The target is an NlpC/P60 domain-containing protein from Nocardioidaceae, possibly shown here as a single domain.

Target sequence: MAHARQQIGDPYKWGAAGPNAWDCSGLTMGAWSAGGKSLPHYSVAQYTQSTPITAAQLAPGDLVFWGSSSSPGSIYHVGLYTGGGMMVHAPRTGRPVVEESIYAWQAPDFFARP

The site consisted mostly of loops and strands, and the binder was an antibody Fv with heavy (HC) and light (LC) chains.

Starting design: VH: QVQLVQSGAEVKKPGSSVKVSCKASGGTSDFVAYSWVRQAPGQGLEYLGYIYALSGYTNYNEKFKGRVTITADKSTSTAYMELSSLRSEDTAVYYCARQSLPVAPGGEEPLVWGQGTMVTVSS VL: DVVMTQSPLSLPVTLGQPASISCRSSQSLENDHGISFLNWFQQRPGQSPRRLIYKVSKRASGVPDRFSGSGSGTDFTLKISRVEAEDVGVYYCMQIFDHPKTFGQGTKLEIK

A model of the two together, with the target as the first chain:
């Protein structure tokens, strides 16, 4: 979590995994790599290679995901849950890495623990 | 099943404040957000902001910045919206809505609306 | 703020006939992945709003399959294949792409 917060303000860039620019799965990959765990640079794979959890089980360090359907293969975005209903994520082109509410726009619909 | 019951209608003078309550019954969850939306008579819907009940984190529509305060009391499962410096154009029905996170992976987030509270501001 | 423009604002329809409501945004609601962020709400006379369609085209729980949503980017459509008496009310699109969330002006559907 400290690593992800240190990236607040860094620009979003598709395919980026740091140190100066990040996409959504690159940021979570970098954060967990700093914590000693390798995650793939692909949000779908981050979900399928992690332990699925329910929303009630969320704890700081867990991953929150957005999909376009009920299939895990539809996942297009991931954020790092920081507790208190907040996440750090790389939202999209034109928006920097930010810590914001998981309700900032559409609610996440998949959850997993790496 | 969650139900939202809002406080009763209010009549206010310009320049005063109003605080509308929204009490949830039939369930609680740490991952609950309360949103506030208003509707002037014969007009459309306008978003005011929300609160995330767990943390108290709020986000307001900048149009109402400095006049709107949204709070929540977890012990009573009640959200509040206070609008200050009332104007005649603030006359509206004020709705609360409660959303929680999906139960099933990739599922629909639950969403429930309160019955609305009429606030009339007359000079 | 993102401006949402609905057309028509008033929609008289004969029972059993189709209805179509357009919603256009002042900027694209589409993210880098081609996903658009647009919901539809129904408000029956004297009632609170209810969610009708989410994620552009997904029907909310309990919504009949005669309702469908489509579109992307800046142009979105709500269709009712066969209007029933219970469909009377006002329909709103809402964007959730950018803050603050904003609604269209509403389309009042009436049976003529």
């Amino acid at each position: 979590m400290a690593h992800a917060r240190q990236q607040i303000g860094d620009p979003y860039k598709w395919g980026a995994a740091g140190p100066n620019a990040w996409d959504c799965s690159g940021l979570t990959m970098g954060a967990w790599s700093a914590g000693g765990k390798s995650l793939p640079h692909y949000s779908v794979a981050q979900y399928t290679q992690s332990t699925p959890i329910t929303a009630a089980q969320l704890a700081p360090g867990d991953l929150v995901f957005w999909g376009s359907s009920s299939s895990p293969g539809s996942i297009y975005h991931v954020g790092l849950y920081t507790g208190g209903g907040m996440m750090v994520h790389a939202p999209r082109t034109g928006r920097p890495v930010v810590e914001e509410s998981i309700y900032a726009w559409q609610a996440p619909d998949f959850f997993a623990r790496p | 099943q969650v139900q939202l019951v809002q406080s009763g209608a209010e009549v206010k003078k310009p320049g005063s404040s109003v605080k509308v309550s929204c009490k949830a019954s039939g369930g609680t969850s740490d991952f609950v957000a309360y949103s506030w939306v208003r509707q002037a008579p014969g007009q459309g819907l306008e978003y005011l902001g929300y609160i995330y009940a767990l943390s108290g984190y709020t986000n307001y529509n900048e149009k109402f910045k400095g006049r709107v305060t949204i709070t929540a009391d977890k012990s009573t499962s009640t959200a509040y919206m206070e609008l200050s410096s009332l104007r005649s154009e603030d006359t509206a029905v004020y709705y609360c809505a409660r959303q929680s996170l999906p139960v099933a992976p990739g599922g629909e987030e639950p969403l429930v609306w309160g019955q609305g509270t009429m606030v009339t501001v007359s000079s | 703020d993102v401006v949402m423009t609905q057309s028509p604002l008033s929609l008289p329809v004969t029972l059993g006939q189709p209805a179509s409501i357009s919603c256009r945004s002042s900027q694209s609601l589409e993210n880098d992945h081609g996903i658009s962020f647009l919901n539809w709400f129904q408000q029956r006379p004297g009632q609170s709003p209810r969610r009708l369609i989410y994620k552009v085209s997904k029907r909310a729980s309990g919504v009949p399959d005669r309702f469908s949503g489509s579109g992307s980017g800046t142009d979105f459509t709500l269709k009712i294949s066969r209007v029933e008496a219970e469909d009377v009310g006002v329909y709103y699109c809402m964007q959730i792409f950018d803050h603050p969330k904003t609604f269209g002006q509403g389309t009042k559907l009436e049976i003529k």

Initially the HC covered target Gly84–Met86 and much of Ser101–Phe111, while the LC reached target Trp14, Tyr76, Arg92 and Gln106. Binder residues carry an HC or LC label, and unlabelled residues belong to the target. Numbering is sequential along each chain, without an antibody scheme. All structures and binding outcomes here were computed; none came from an assay.

## Step 1: LC 97

LC Phe97→Leu left predicted affinity about unchanged relative to the starting design, which remained the incumbent, or best design so far. The CDR-L3 ring had rested against Arg92, whereas leucine only grazed Arg92 and Trp105. That aromatic contact apparently contributed little.

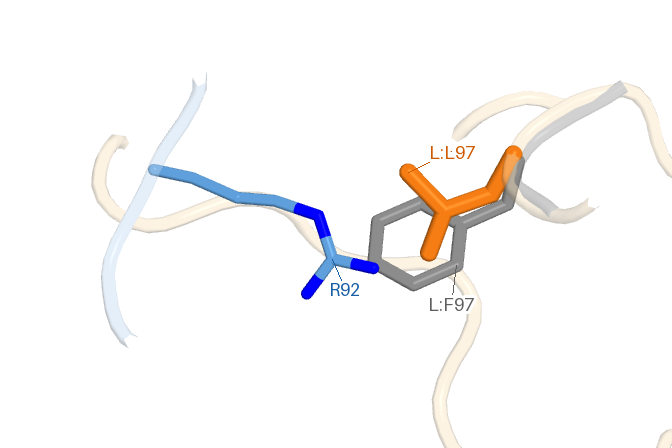
LC Phe97→Leu beside Arg92, with the old side chain gray, the new one orange and target residues blue. Each close-up shows one of several predicted models, with close polar atoms joined by dashes; the discussion ignores those that don't recur across predictions.

## Step 2: LC 35

LC Ile35→Gln was predicted to be tolerated, without gain, and was not kept. Both side chains lay against Tyr76 from CDR-L1, suggesting that glutamine's methylene groups could stand in for a fully hydrophobic residue.

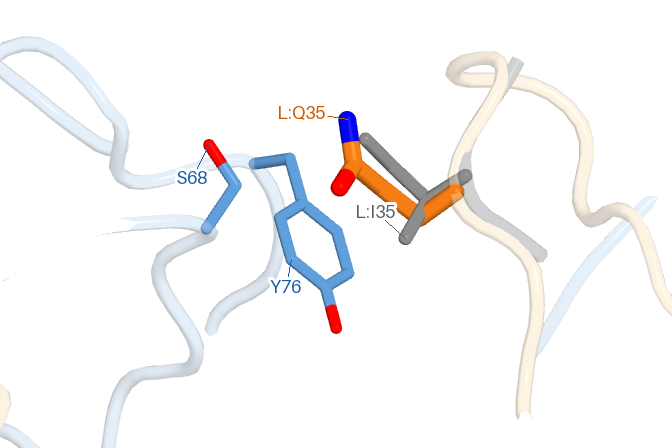
LC Ile35→Gln with target Ser68 and Tyr76.

## Step 3: HC 31 and 105

Predicted affinity fell with HC Phe31→Leu + HC Pro105→Leu. In the incumbent, the CDR-H1 phenylalanine touched Ala55, Ala56, Leu58 and Tyr81, and the CDR-H3 proline met Phe110. The variant could not be placed reliably on the target, so contacts could neither explain the loss nor assign it to one change.

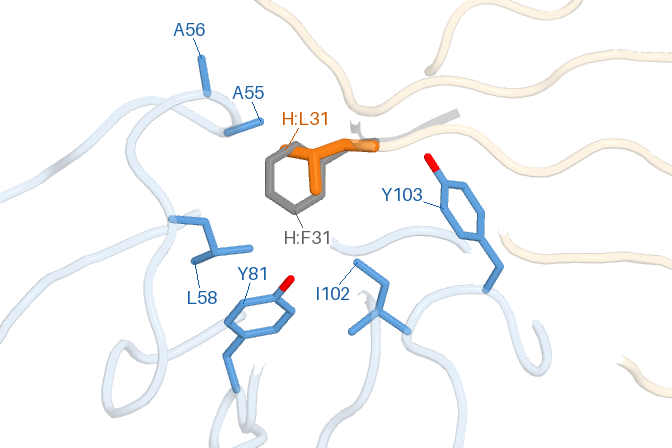
HC Phe31→Leu with target Ala55, Ala56, Leu58 and Tyr81.

## Step 4: HC 100

HC Ser100→Lys was favored by the calculation and became the incumbent. Serine had only brushed Tyr103, and lysine made no stable target contact, so the benefit from this CDR-H3 position was probably indirect. HC Tyr50 gained hydrogen bonds to the backbones of Tyr103 and Ala104, although HC Phe31 lost its backbone hydrogen bond to Tyr103.

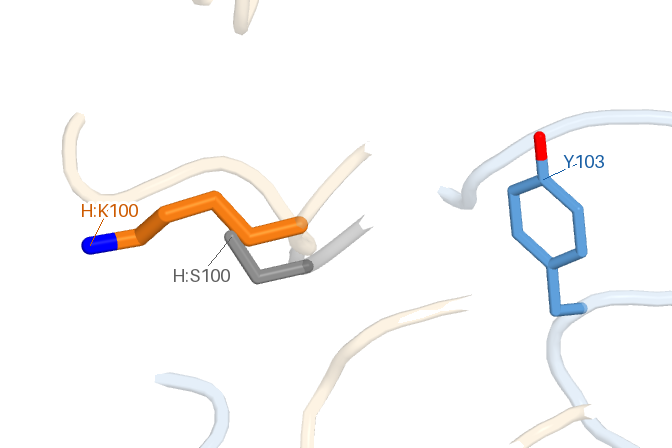
HC Ser100→Lys with target Tyr103.

## Step 5: HC 55 and 57

The calculation disfavored HC Ser55→Gln + HC Tyr57→Ile, and the pair was dropped. In CDR-H2, glutamine touched Gly84 where serine had touched Gly85 and Met86. Isoleucine retained Met86 but lacked the tyrosine's reach to Glu100 and Ser101. Reduced coverage of these strands may have mattered, though neither change was isolated.

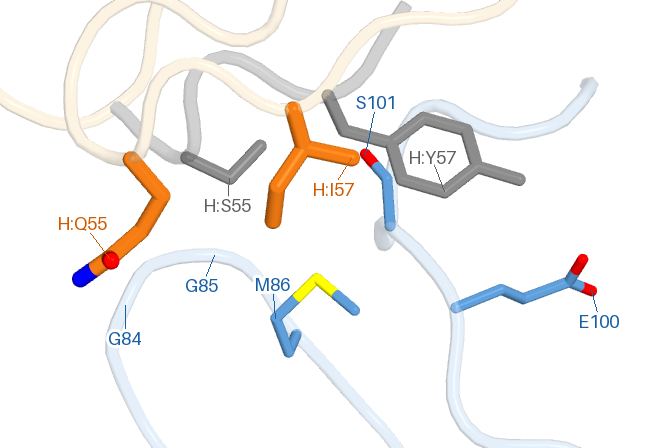
HC Ser55→Gln + HC Tyr57→Ile with target Gly84–Met86, Glu100 and Ser101.

## Step 6: HC 52 and 100

With HC Tyr52→Asn + HC Lys100→Ser, predicted affinity rose, and both were carried forward. The CDR-H2 tyrosine had leaned on Gly85, Ile102 and Tyr103. Asparagine instead hydrogen-bonded to Ser101 and the Gly85 backbone, while the restored serine hardly reached the target.

The new incumbent differed from the start only by HC Asn52, which isolated its advantage over the original tyrosine. A short amide, able to donate and accept hydrogen bonds, seemed better matched to these polar groups than a bulky ring.

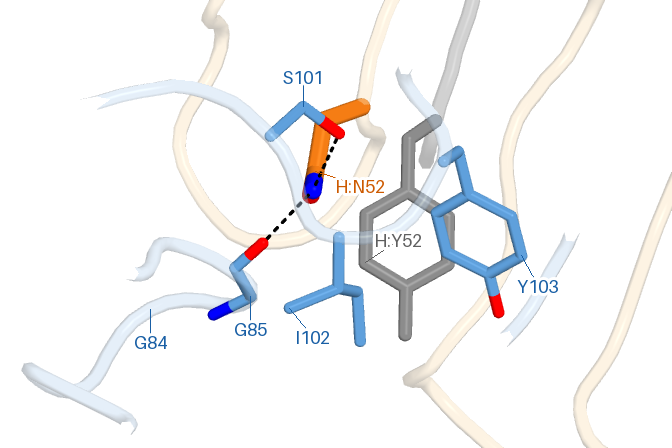
HC Tyr52→Asn with target Gly84, Gly85 and Ser101–Tyr103.

## Step 7: LC 37 and 101

LC Phe37→Asp + LC Lys101→Arg was predicted to be damaging and was discarded. Aspartate gave up the phenylalanine's contacts with Tyr76 and Trp105, only skimming Gln106. Arginine traded the lysine's packing against Trp105 for a hydrogen bond to the Tyr103 backbone. Both withdrew from Trp105, so uncovering this aromatic patch was a plausible cause.

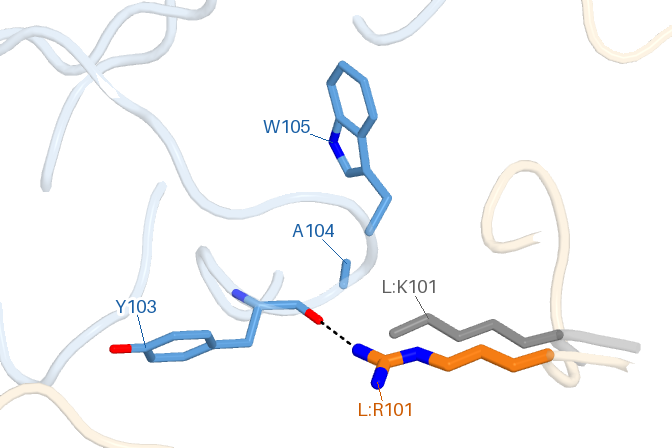
LC Lys101→Arg with target Tyr103, Ala104 and Trp105.

## Step 8: HC 99

HC Gln99→Met made no appreciable difference to predicted affinity, and the incumbent stood. Methionine, similar in length but less polar, preserved this CDR-H3 contact with Tyr103 and added Ala107. The amide therefore appeared dispensable.

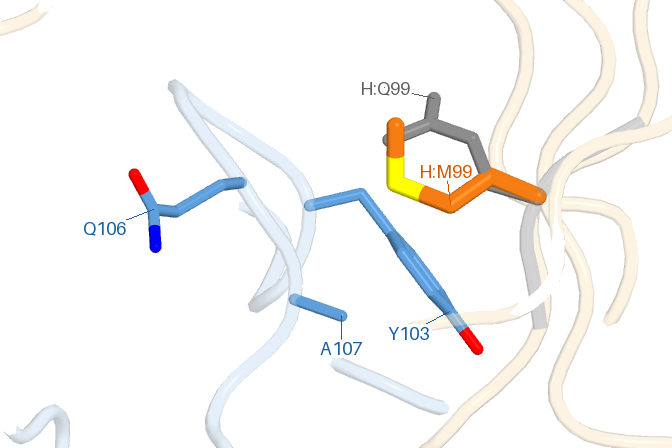
HC Gln99→Met with target Tyr103, Gln106 and Ala107.

## Step 9: LC 33

The calculation was indifferent to LC His33→Asn, so histidine stayed. Asparagine still sat against Trp14 and Tyr76 but lost the hydrogen bond to the Tyr76 backbone. That bond may have been worth little, as is common when water can replace a partner.

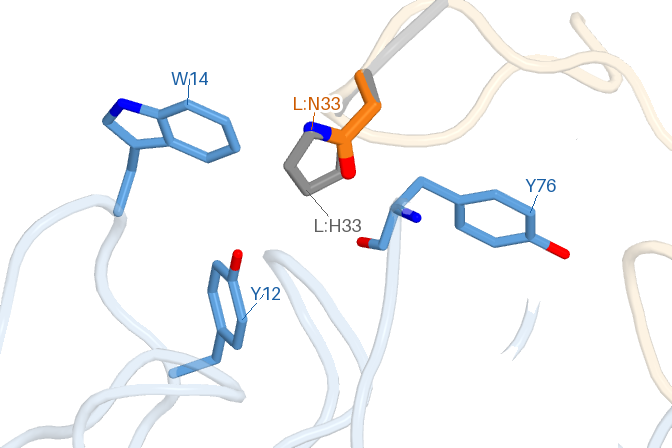
LC His33→Asn with target Tyr12, Trp14 and Tyr76.

## Step 10: HC 55

HC Ser55→Thr lowered predicted affinity and was rejected. Serine had hydrogen-bonded to the Gly84 backbone through both its own backbone and its hydroxyl, and had touched Met86. Threonine kept only packing against Gly84. Nearby, HC Asn52 lost its bond to Ser101 and gained one to the Gly84 backbone. Branching close to the main chain may have shifted how CDR-H2 sat.

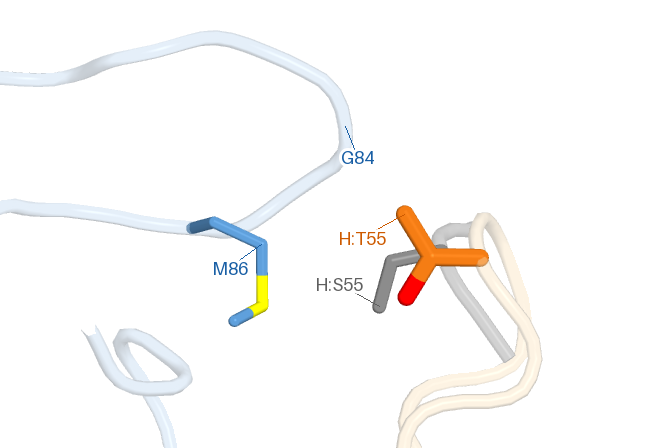
HC Ser55→Thr with target Gly84 and Met86.

## Step 11: HC 99 and LC 33

HC Gln99→Asn + LC His33→Asp was predicted to be neutral and was not adopted. The shorter amide still reached Tyr103. Aspartate stayed against Tyr76 but lost the hydrogen bond to its backbone and the Trp14 contact, again suggesting that the histidine was not essential.

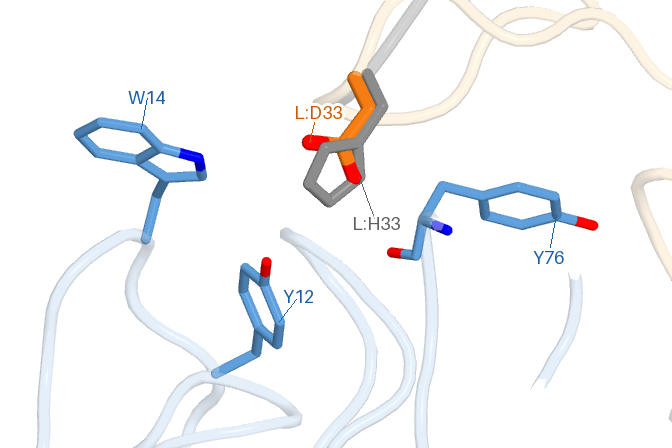
LC His33→Asp with target Tyr12, Trp14 and Tyr76.

## Step 12: HC 55 and 105

HC Ser55→Asn + HC Pro105→Leu was disfavored by the calculation, leaving the incumbent in place. Asparagine retained most of serine's contacts but lost the backbone-to-backbone bond with Gly84. Leucine met Phe110 as proline had, though without the ring that restrains a loop. Either could have been responsible; this leucine had also accompanied the loss in step 3.

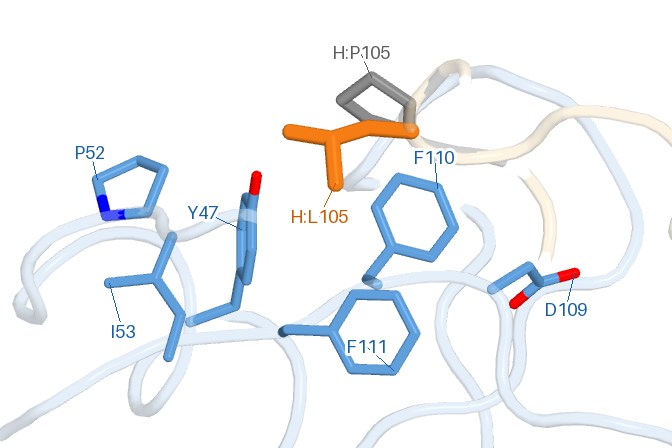
HC Pro105→Leu with target Tyr47 and Asp109–Phe111.

## Step 13: HC 31

HC Phe31→Ile was predicted to be advantageous and joined HC Asn52 in the incumbent. Isoleucine gave up the ring's contact with Leu58 but kept the backbone hydrogen bond to Tyr103, and the backbone of HC Leu101 gained a bond to the same tyrosine. The smaller side chain may have let the HC loops settle better around Tyr103.

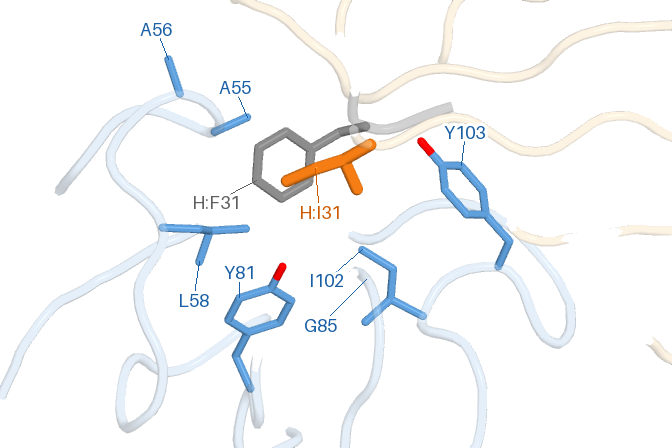
HC Phe31→Ile with target Ala55, Leu58, Tyr81 and Tyr103.

## Step 14: HC 52

On HC Asn52→Tyr, predicted affinity fell sharply, so asparagine was retained. Tyrosine lay against Gly84, Gly85 and Tyr103 and still bonded to the Gly85 backbone, but the Ser101 bond disappeared. HC Ser55 also lost its Gly84 backbone bond and Met86 contact, and HC Tyr57 left Glu100. The ring apparently gained packing at its neighbors' expense.

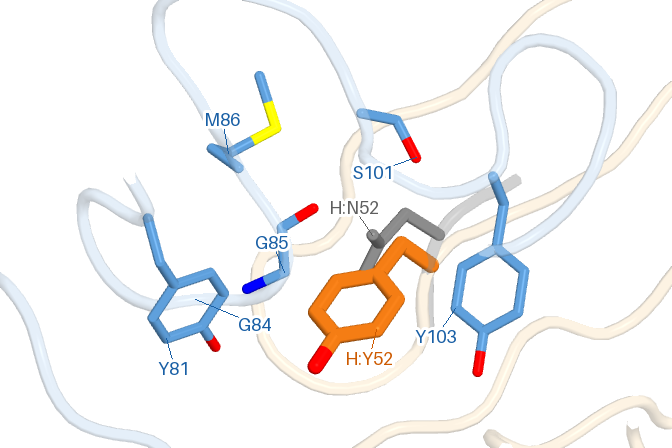
HC Asn52→Tyr with target Gly84–Met86, Ser101 and Tyr103.

## Step 15: HC 55

Predicted affinity held level with HC Ser55→Arg, and serine remained. Arginine touched Gly84 and Met86 without serine's backbone bond, while HC Asn52 gained a possibly compensating bond to the Gly84 backbone. Since this long side chain was accommodated, shape near the main chain seemed a likelier explanation than size for the threonine result.

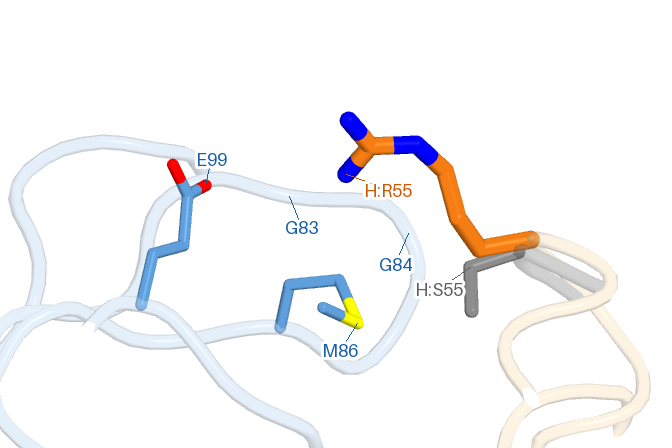
HC Ser55→Arg with target Gly83, Gly84, Met86 and Glu99.

## Step 16: HC 109 and LC 96

HC Glu109→Ser + LC Ile96→Leu was predicted to be tolerated but did not displace the incumbent. Serine scarcely reached Ala107, which glutamate had both touched and hydrogen-bonded, and leucine kept Gln106 but lost Trp105. New contacts from HC Pro102 to Phe111 and LC Phe37 to Gln106 may have offset these losses.

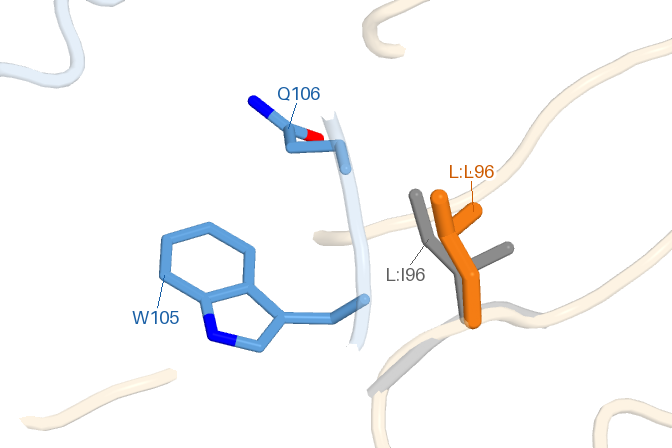
LC Ile96→Leu with target Trp105 and Gln106.

## Step 17: HC 100 and 106

The calculation disfavored HC Ser100→Asn + HC Gly106→Asp, and neither was kept. Asparagine, like serine, made only glancing contact. Aspartate touched Ser70 but lost glycine's backbone-to-backbone bond with Asp109, while HC Pro102 and HC Pro105 left Asp109 and Phe110, respectively. Added bulk and negative charge near Asp109 may have dislodged the CDR-H3 tip, although the changes were not tested separately.

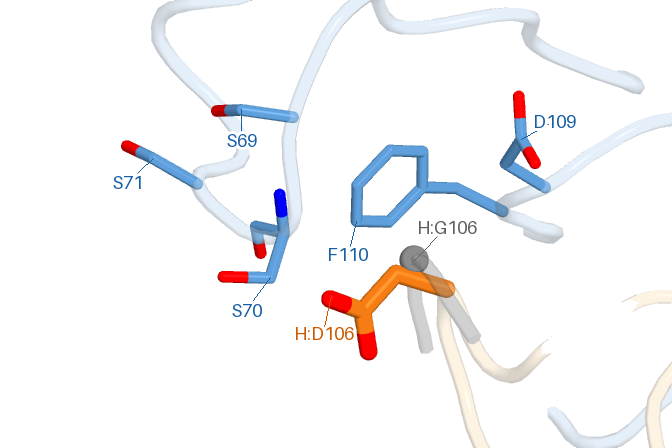
HC Gly106→Asp with target Ser69–Ser71, Asp109 and Phe110.

## The final design and the target's preferences

The best design came from step 13. It carried HC Phe31→Ile + HC Tyr52→Asn, and its predicted affinity was far above that of the start, with a confidently modelled interface.

Final design: VH: QVQLVQSGAEVKKPGSSVKVSCKASGGTSDIVAYSWVRQAPGQGLEYLGYINALSGYTNYNEKFKGRVTITADKSTSTAYMELSSLRSEDTAVYYCARQSLPVAPGGEEPLVWGQGTMVTVSS VL: DVVMTQSPLSLPVTLGQPASISCRSSQSLENDHGISFLNWFQQRPGQSPRRLIYKVSKRASGVPDRFSGSGSGTDFTLKISRVEAEDVGVYYCMQIFDHPKTFGQGTKLEIK

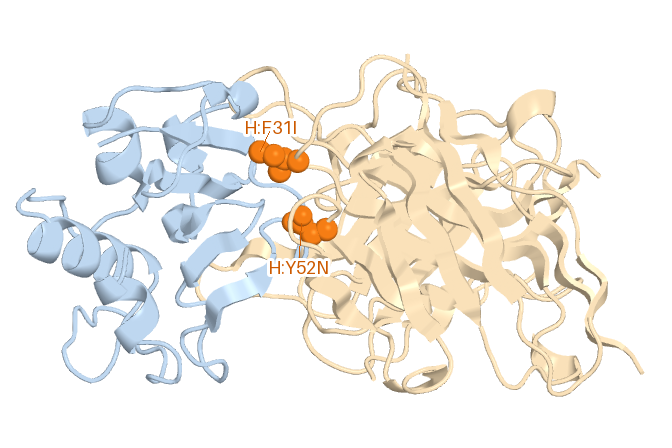
The final complex, with the target pale blue, the binder pale orange and side chains differing from the start as orange spheres.

The predictions favored an HC gathered around target Tyr103, with isoleucine rather than phenylalanine at HC 31 and hydrophobic HC Leu101 spanning Ala55, Ile102, Tyr103, Pro108 and Phe111. Their clearest preference was a compact amide at HC 52, bridging Gly85 and Ser101. Serine or arginine suited HC 55.

Paired changes gave less certain support for keeping aromatic rings at HC 57 and LC 37, lysine at LC 101, proline at HC 105 and glycine at HC 106. HC 99 and 109 and LC 33, 35, 96 and 97 accepted the substitutions tried.

The calculations argued against tyrosine at HC 52, threonine at HC 55, and combinations that uncovered Trp105 or pulled CDR-H3 away from Asp109 and Phe110.